How does a small helical protein grip a surface where greasy side chains sit among charged ones, mostly on loops? That is the problem posed by this site on the PTS EIIA type-1 domain-containing protein from Coprobacillus cateniformis. A binder has to cover leucines and aromatic rings while leaving polar groups with partners or with access to water.

The target sequence: MMLNLFKSKKYIGLHAPVNGDIIALKDLLDTKKIGDGIAFRFDGNLIYSPCHAFVSMLSKNNHAIKLTMENGIEILIEVGLDAEKLSGTGIDVFVKVGQNVKAGDPLLQIDRQFFVSQGVELIIPMIVMKSQNYQLKIKMSGQASVLGEYVVIFK

The starting design, a 90-residue minibinder: MKPTLEELDAKGRAIIAEFRQLLREAGLGGSPADEEEAAHVFEQNYEDIKEFLKKHVKSEALLARLESLYTRYMAAKKAYFALEAEEKAQ

Backbone model:
Amino acid sequence: MMLNLFKSKKYIGLHAPVNGDIIALKDLLDTKKIGDGIAFRFDGNLIYSPCHAFVSMLSKNNHAIKLTMENGIEILIEVGLDAEKLSGTGIDVFVKVGQNVKAGDPLLQIDRQFFVSQGVELIIPMIVMKSQNYQLKIKMSGQASVLGEYVVIFK
Amino acid sequence: MKPTLEELDAKGRAIIAEFRQLLREAGLGGSPADEEEAAHVFEQNYEDIKEFLKKHVKSEALLARLESLYTRYMAAKKAYFALEAEEKAQ
């Protein structure tokens, strides 16, 4: 397709929720049907929204947040592996259930030293819970950044 | 001298390359990706990127570059479609 930059197809996509290295979700968990997704290793302390959406669920201990996009796509972001055991300690939340968020808005902040001290790996799964019949193109490796190029594209 | 559709498209691509470099300088760059995706991110997320730079990076130089790139990109895009419409009417 020549000379079509300005006519390019519009994309529905997700940015990374952190600046970090991409980990294929299946390499992370042995397992069960987690759904389509991606994960990130990062060395920061802020987790950001990957898209325009509203906060549809916030887990009891603030270790998982679900975002629902206008078209009904549902995304789950988990803060660390097995962070449920921290019972909310070391996690500060900037948003409430029902709140609209924009791509790049801060969602959560973690106490990195506390997570490490408790043996919680600083890996951030991002799982597409409902894809609304879109096909997913998911980056499997490389680096990603907040508001950078999409890591998940819905086709 | 009027630019051609090809020249306007090339101008847009050059601006998108500069935008990708700006993202890298701002710490928002990732692995290389195609130009169409970058253009889409630029158009759809410009306001979010601008707000992020204002709040978290706080660089007036990067902000001015972003605004200049967006203005020039949107002008090139407008010119592209205006020229295309003119050519179809002939």

None of these binders has been made or tested, so every structure and outcome is computed rather than measured.

At the start, the binder's first helix meets target Leu3 and Leu5, and the following loop hydrogen-bonds to target Gln143, Ser145 and Glu149. The second helix runs past target Tyr11, Tyr150, His52 and Leu147, and the third gathers around target Phe6. Each step changes the best design so far and is judged against it.

## Step 1: G12Y

Does G12Y weaken or strengthen binding to the target?

Prediction: It weakens it greatly. Gly12, in the binder's first helix, only grazes target Leu5 and Phe6, and with tyrosine there no reliable complex emerges. A large ring probably cannot fit the space that glycine leaves.

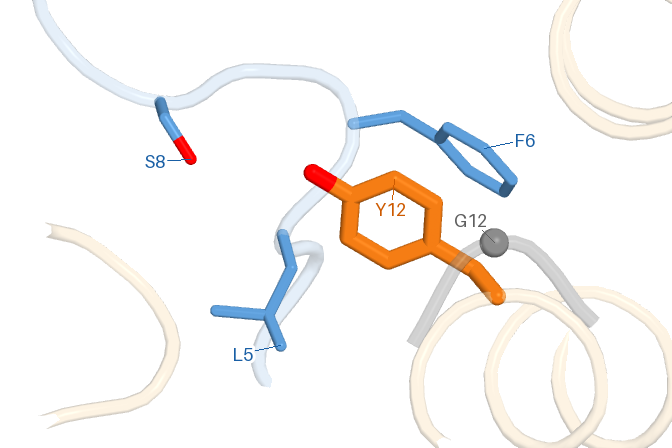
G12Y, with the old residue in gray, the new side chain in orange, and target Leu5, Phe6 and Ser8 in blue. These views use one predicted model apiece and draw its polar contacts as dashes; the description keeps to bonds found in a majority of the models.

## Step 2: E36R

Should E36R be avoided?

Prediction: Yes, binding drops. Glu36, in the binder's second helix, rests against target Ser8, while the arginine variant cannot be placed with certainty. A positive charge may be unwelcome beside this lysine-rich stretch of the target.

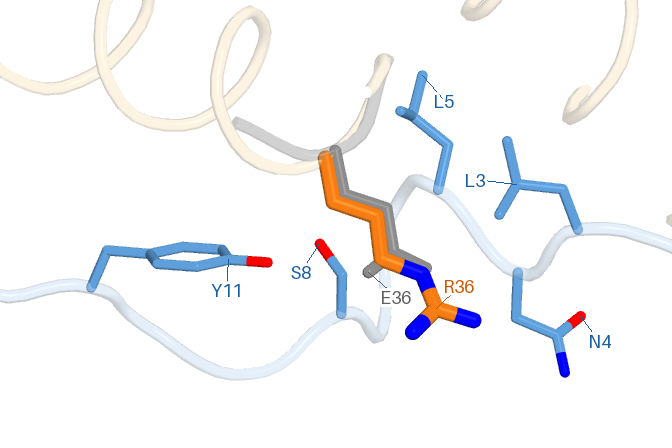
E36R near target Leu5, Ser8 and Tyr11.

## Step 3: F52K/A76P

A quick check on F52K/A76P: gain, loss, or wash?

Prediction: A large loss. Binder Phe52 covers target Tyr48, Val146 and Leu147, and binder Ala76 brushes target Phe6; the variant has no dependable binding mode. Putting charge on a hydrophobic patch could be responsible, as could putting proline in the third helix.

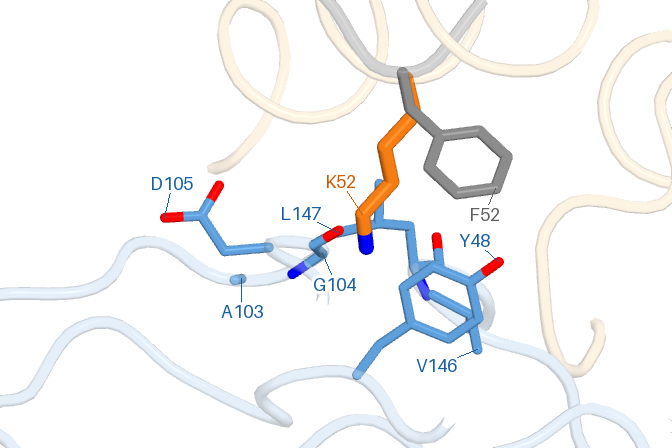
F52K, laid onto the earlier design's pose, near target Tyr48, Val146 and Leu147.

## Step 4: G27T/E35D

Might the G27T/E35D variant be expected to bind more poorly?

Prediction: Yes, poorer binding is expected. In the binder, loop residue Gly27 lightly touches target Asn19 and Ser145, and Glu35 skims target Leu5. The variant's placement is uncertain, and such slight contacts do not explain the loss.

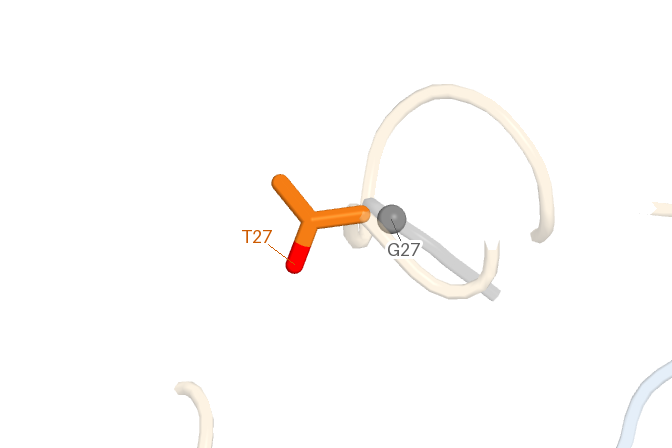
G27T, with no target residue close enough to draw.

## Step 5: Y80E

What consequence does Y80E have for binding?

Prediction: Binding becomes much weaker. Tyr80, in the binder's third helix, lies against target Phe6 and hydrogen-bonds to the backbone of target Leu3. With glutamate, no convincing complex forms, plausibly because a carboxylate is a poor neighbor for a phenyl ring.

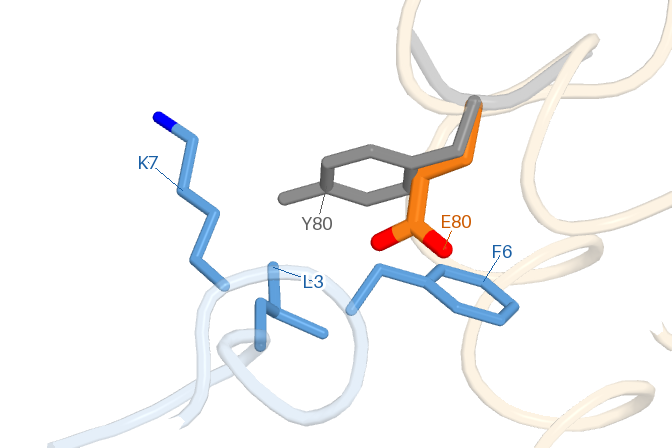
Y80E, laid onto the earlier design's pose, near target Leu3, Phe6 and Lys7.

## Step 6: Y80F

Does Y80F weaken or strengthen binding?

Prediction: It strengthens it. Binder Phe80 gives up tyrosine's hydrogen bond but nestles against target Leu3, Phe6 and Lys7. The ring appears to be the useful part, and the hydroxyl may not repay the cost of leaving water. Y80F is carried forward.

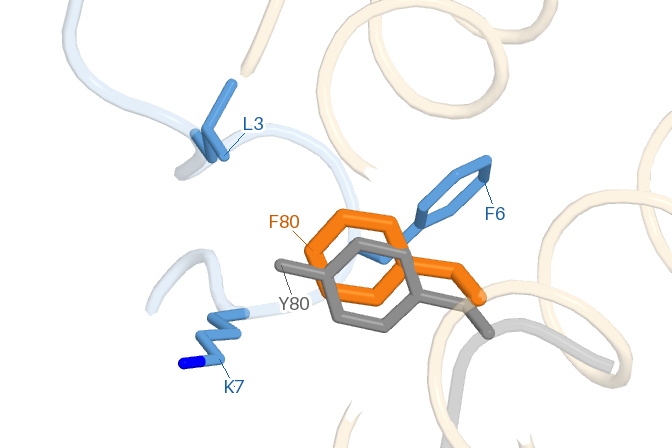
Y80F beside target Leu3, Phe6 and Lys7.

## Step 7: E37I/H40D

Should E37I/H40D be avoided?

Prediction: No, it boosts binding greatly. On the binder's second helix, Glu37 touches target Ile153, whereas Ile37 lies against target Tyr11 and Tyr150. Binder Asp40 keeps histidine's contacts with target Lys10 and Tyr11, including the bond to the Tyr11 backbone, and hydrogen-bonds to target Tyr150 without packing against it.

Binder Glu36 and Gln44 also gain hydrogen bonds to target Tyr11, although binder Arg20 loses its salt bridge to target Glu149. Hydrocarbon against rings and an acid near lysine both make chemical sense, but this step cannot divide the credit. Both substitutions are carried forward.

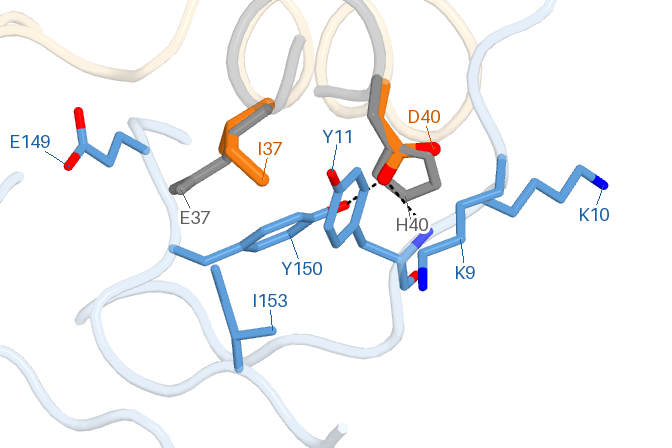
E37I/H40D among target Lys10, Tyr11, Tyr150 and Ile153.

## Step 8: L5R/N45Y

Is L5R/N45Y a gain, a loss, or a wash?

Prediction: A wash. The binder's own Leu5 has no lasting target contact, while arginine there approaches the like charge of target Lys7. Binder Tyr45 trades asparagine's hydrogen bond to target His15 for packing against target His15, His52, Ala103 and Tyr150. The effects may cancel, or both may be small. Neither substitution is kept.

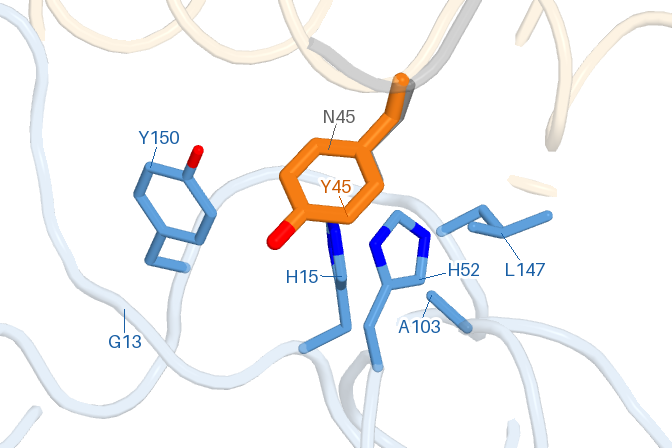
N45Y near target His15, His52, Ala103 and Tyr150.

## Step 9: D48E/Y73R

Might D48E/Y73R be expected to bind more poorly?

Prediction: Yes, far more poorly. Binder Asp48 hydrogen-bonds to target His52 and touches target Ala103 and Leu147, while binder Tyr73 flanks target Phe6. The variant finds no trustworthy arrangement; the longer acid, the lost ring, or both could be the cause.

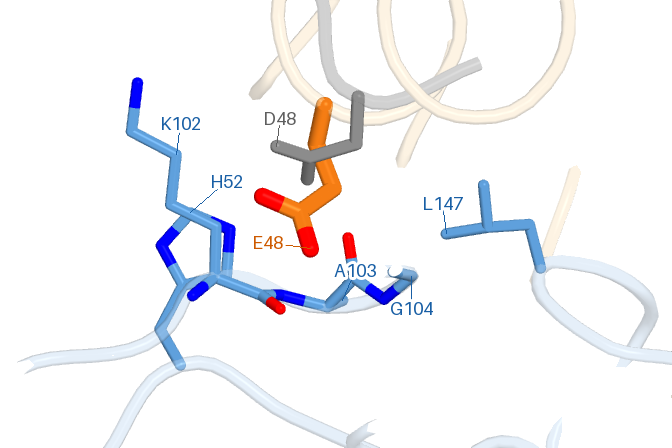
D48E, laid onto the earlier design's pose, near target His52, Ala103 and Leu147.

## Step 10: D48Y

What does D48Y do to binding?

Prediction: Binding becomes weaker. The binder's new tyrosine leans on target His52 and Lys102, but lacks aspartate's hydrogen bond to His52 and its contacts with target Ala103 and Leu147. A short polar group seems to fit better here.

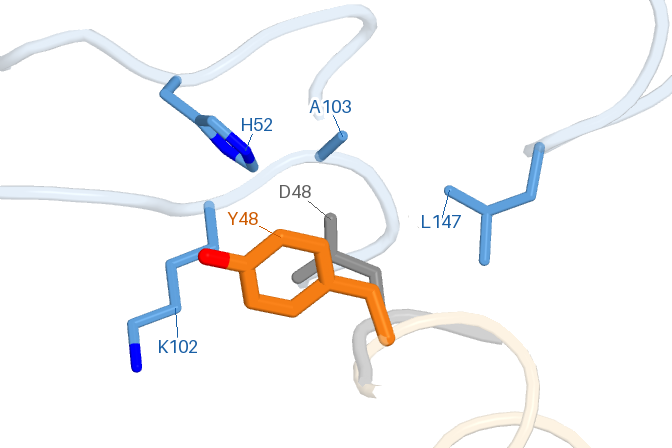
D48Y near target His52, Lys102, Ala103 and Leu147.

## Step 11: D48P/A76F

Does D48P/A76F weaken or strengthen binding?

Prediction: It weakens it sharply. Binder Asp48 bonds to target His52, and binder Ala76 now sits against target Phe6; replacing both leaves the complex ill-defined. Proline may distort the second helix, and phenylalanine may crowd the target's ring.

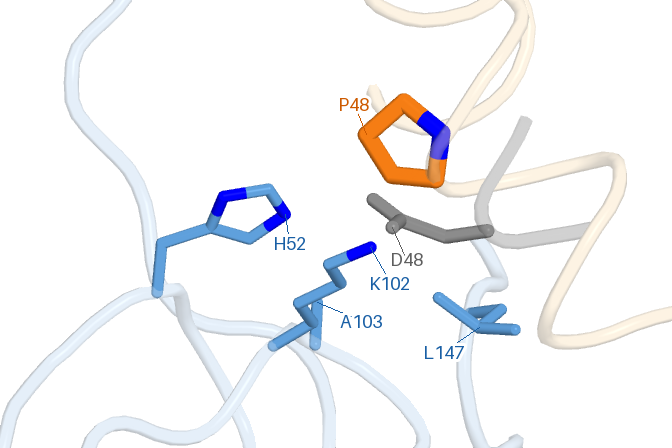
D48P, laid onto the earlier design's pose, near target His52, Ala103 and Leu147.

## Step 12: D40E

Should D40E be avoided?

Prediction: Yes, binding drops steeply. Binder Glu40 touches target Lys10 and Tyr150 but loses both of aspartate's hydrogen bonds, to the target's Tyr11 backbone and Tyr150. A new salt bridge from binder Glu43 to target Lys10 does not compensate. Since the charge is unchanged, side-chain length is the likely issue.

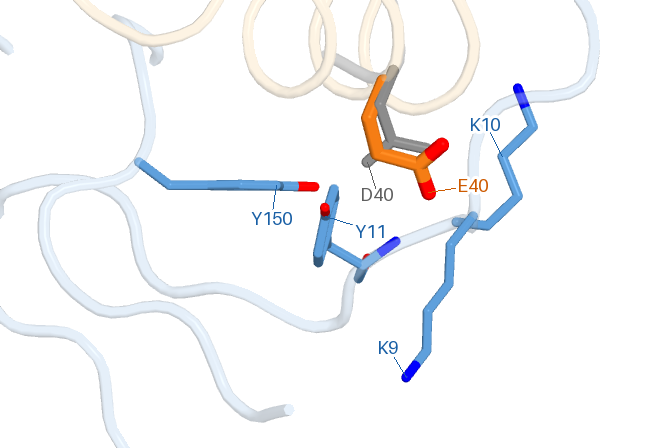
D40E beside target Lys10, Tyr11 and Tyr150.

## Step 13: I37L/Q44A

A quick check on I37L/Q44A: gain, loss, or wash?

Prediction: A large loss. Binder Leu37 still meets target Tyr11 and Tyr150, and adds Ile153. Binder Ala44, however, gives up glutamine's contact with target Lys10 and its bond to the Tyr11 backbone. Binder Glu36 and Asp40 also lose bonds to the target tyrosines. A frayed polar network may explain the result, though neither substitution is isolated.

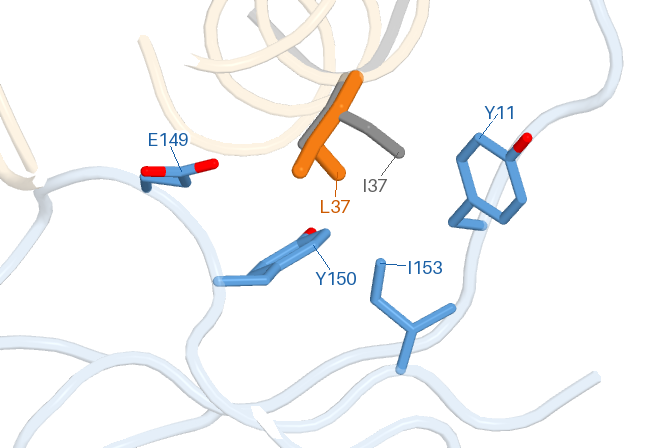
I37L near target Tyr11, Tyr150 and Ile153.

## Step 14: I37Q

Might the I37Q variant be expected to bind more poorly?

Prediction: Yes, poorer binding is expected. Binder Gln37 keeps contact with target Tyr150 but exchanges target Tyr11 for Ile153. This suggests that a nonpolar side chain suits the two rings better than an amide does.

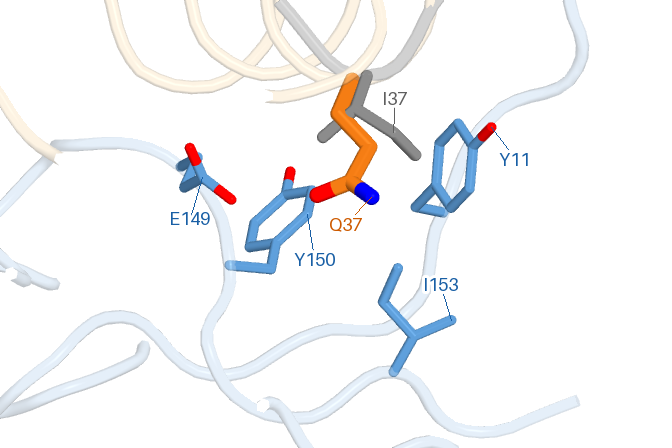
I37Q near target Tyr11, Tyr150 and Ile153.

## Step 15: L23V/F80L

What consequence does L23V/F80L have for binding?

Prediction: Binding becomes much weaker. In the binder's first helix, Val23 loses leucine's faint touch on target Leu147. Binder Leu80 retains target Asn4 and Phe6 but no longer reaches Lys7. The missing ring may matter, as may altered packing within the binder.

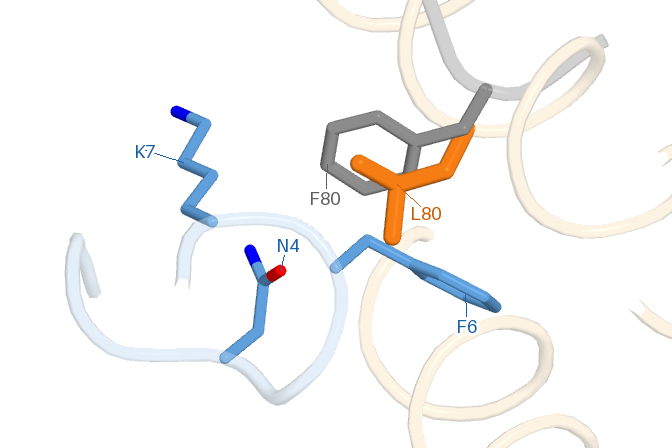
F80L beside target Asn4, Phe6 and Lys7.

## Step 16: E36D/Q44I

Does E36D/Q44I weaken or strengthen binding?

Prediction: It weakens it greatly. Binder Glu36 and Gln44 rest on target Ser8 and Lys10, respectively, and both hydrogen-bond to target Tyr11. Their replacements make only glancing contacts, and binder Asp40 loses its bond to target Tyr150. Aspartate may be too short, and isoleucine's side chain cannot hydrogen-bond.

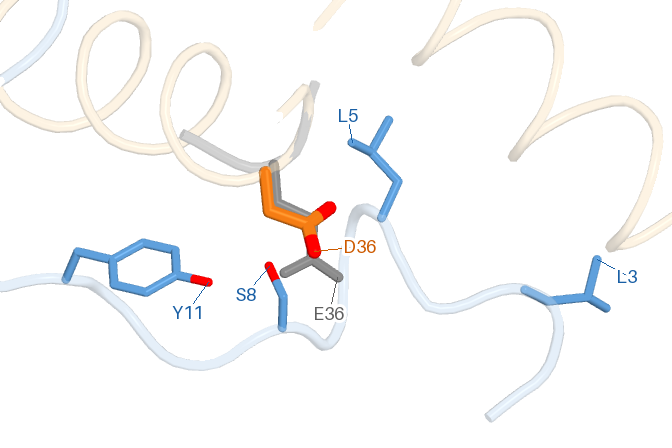
E36D near target Leu5, Ser8 and Tyr11.

## Step 17: V57I

Should V57I be avoided?

Prediction: Not necessarily; it is about neutral. Neither valine nor isoleucine at this position in the binder's second helix makes lasting contact with the target. Contacts around target Leu3 to Phe6 shift with no clear net effect, and the substitution is not kept.

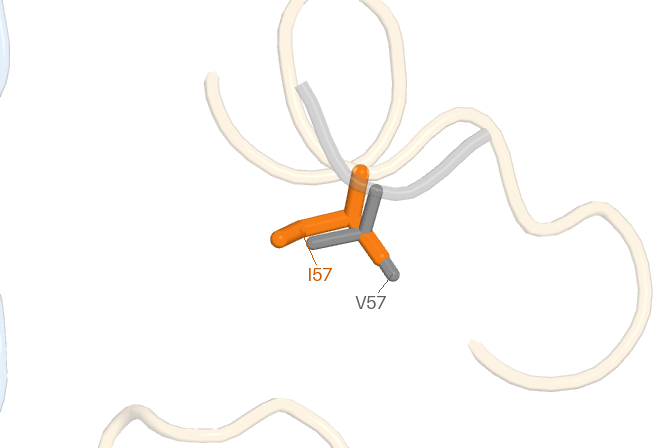
V57I, with no target residue close enough to draw.

## What this target wants

The best design overall carries E37I/H40D/Y80F. It is predicted to bind far better than the start, and its interface is modelled with confidence.

Its sequence: MKPTLEELDAKGRAIIAEFRQLLREAGLGGSPADEEIAADVFEQNYEDIKEFLKKHVKSEALLARLESLYTRYMAAKKAFFALEAEEKAQ

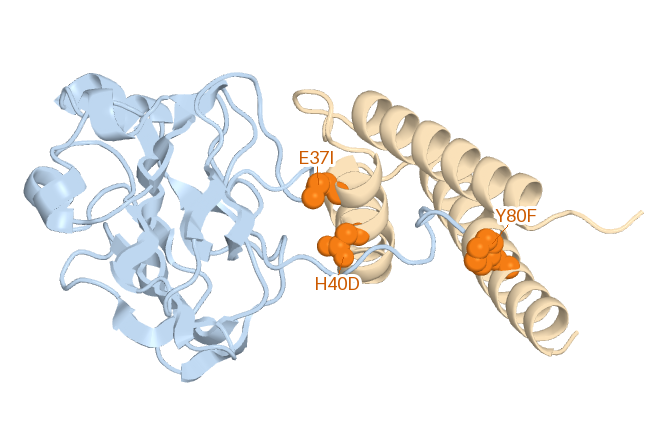
The whole final complex, with the target in pale blue, the binder in pale orange, and side chains that differ from the start as orange spheres.

The predictions favor nonpolar cover in three places. Target Phe6 takes a cluster of binder rings, Tyr73, Phe80 and Phe81, with phenylalanine preferred to tyrosine or glutamate at position 80. Target Tyr11 and Tyr150 take binder Ile37. Target Tyr48, Val146 and Leu147 take binder Phe52, although the case for Phe52, like that for Tyr73, rests on contacts and a paired substitution.

Between these patches, the predictions favor polar side chains of just the needed reach: binder Asp40 for the target's Tyr11 backbone and Tyr150, binder Asp48 for target His52, and probably binder Glu36 and Gln44 for target Tyr11. On the binder, they argue against bulk at position 12, positive charge at 36, a longer acid at 40, tyrosine at 48 and, less directly, proline within the helices.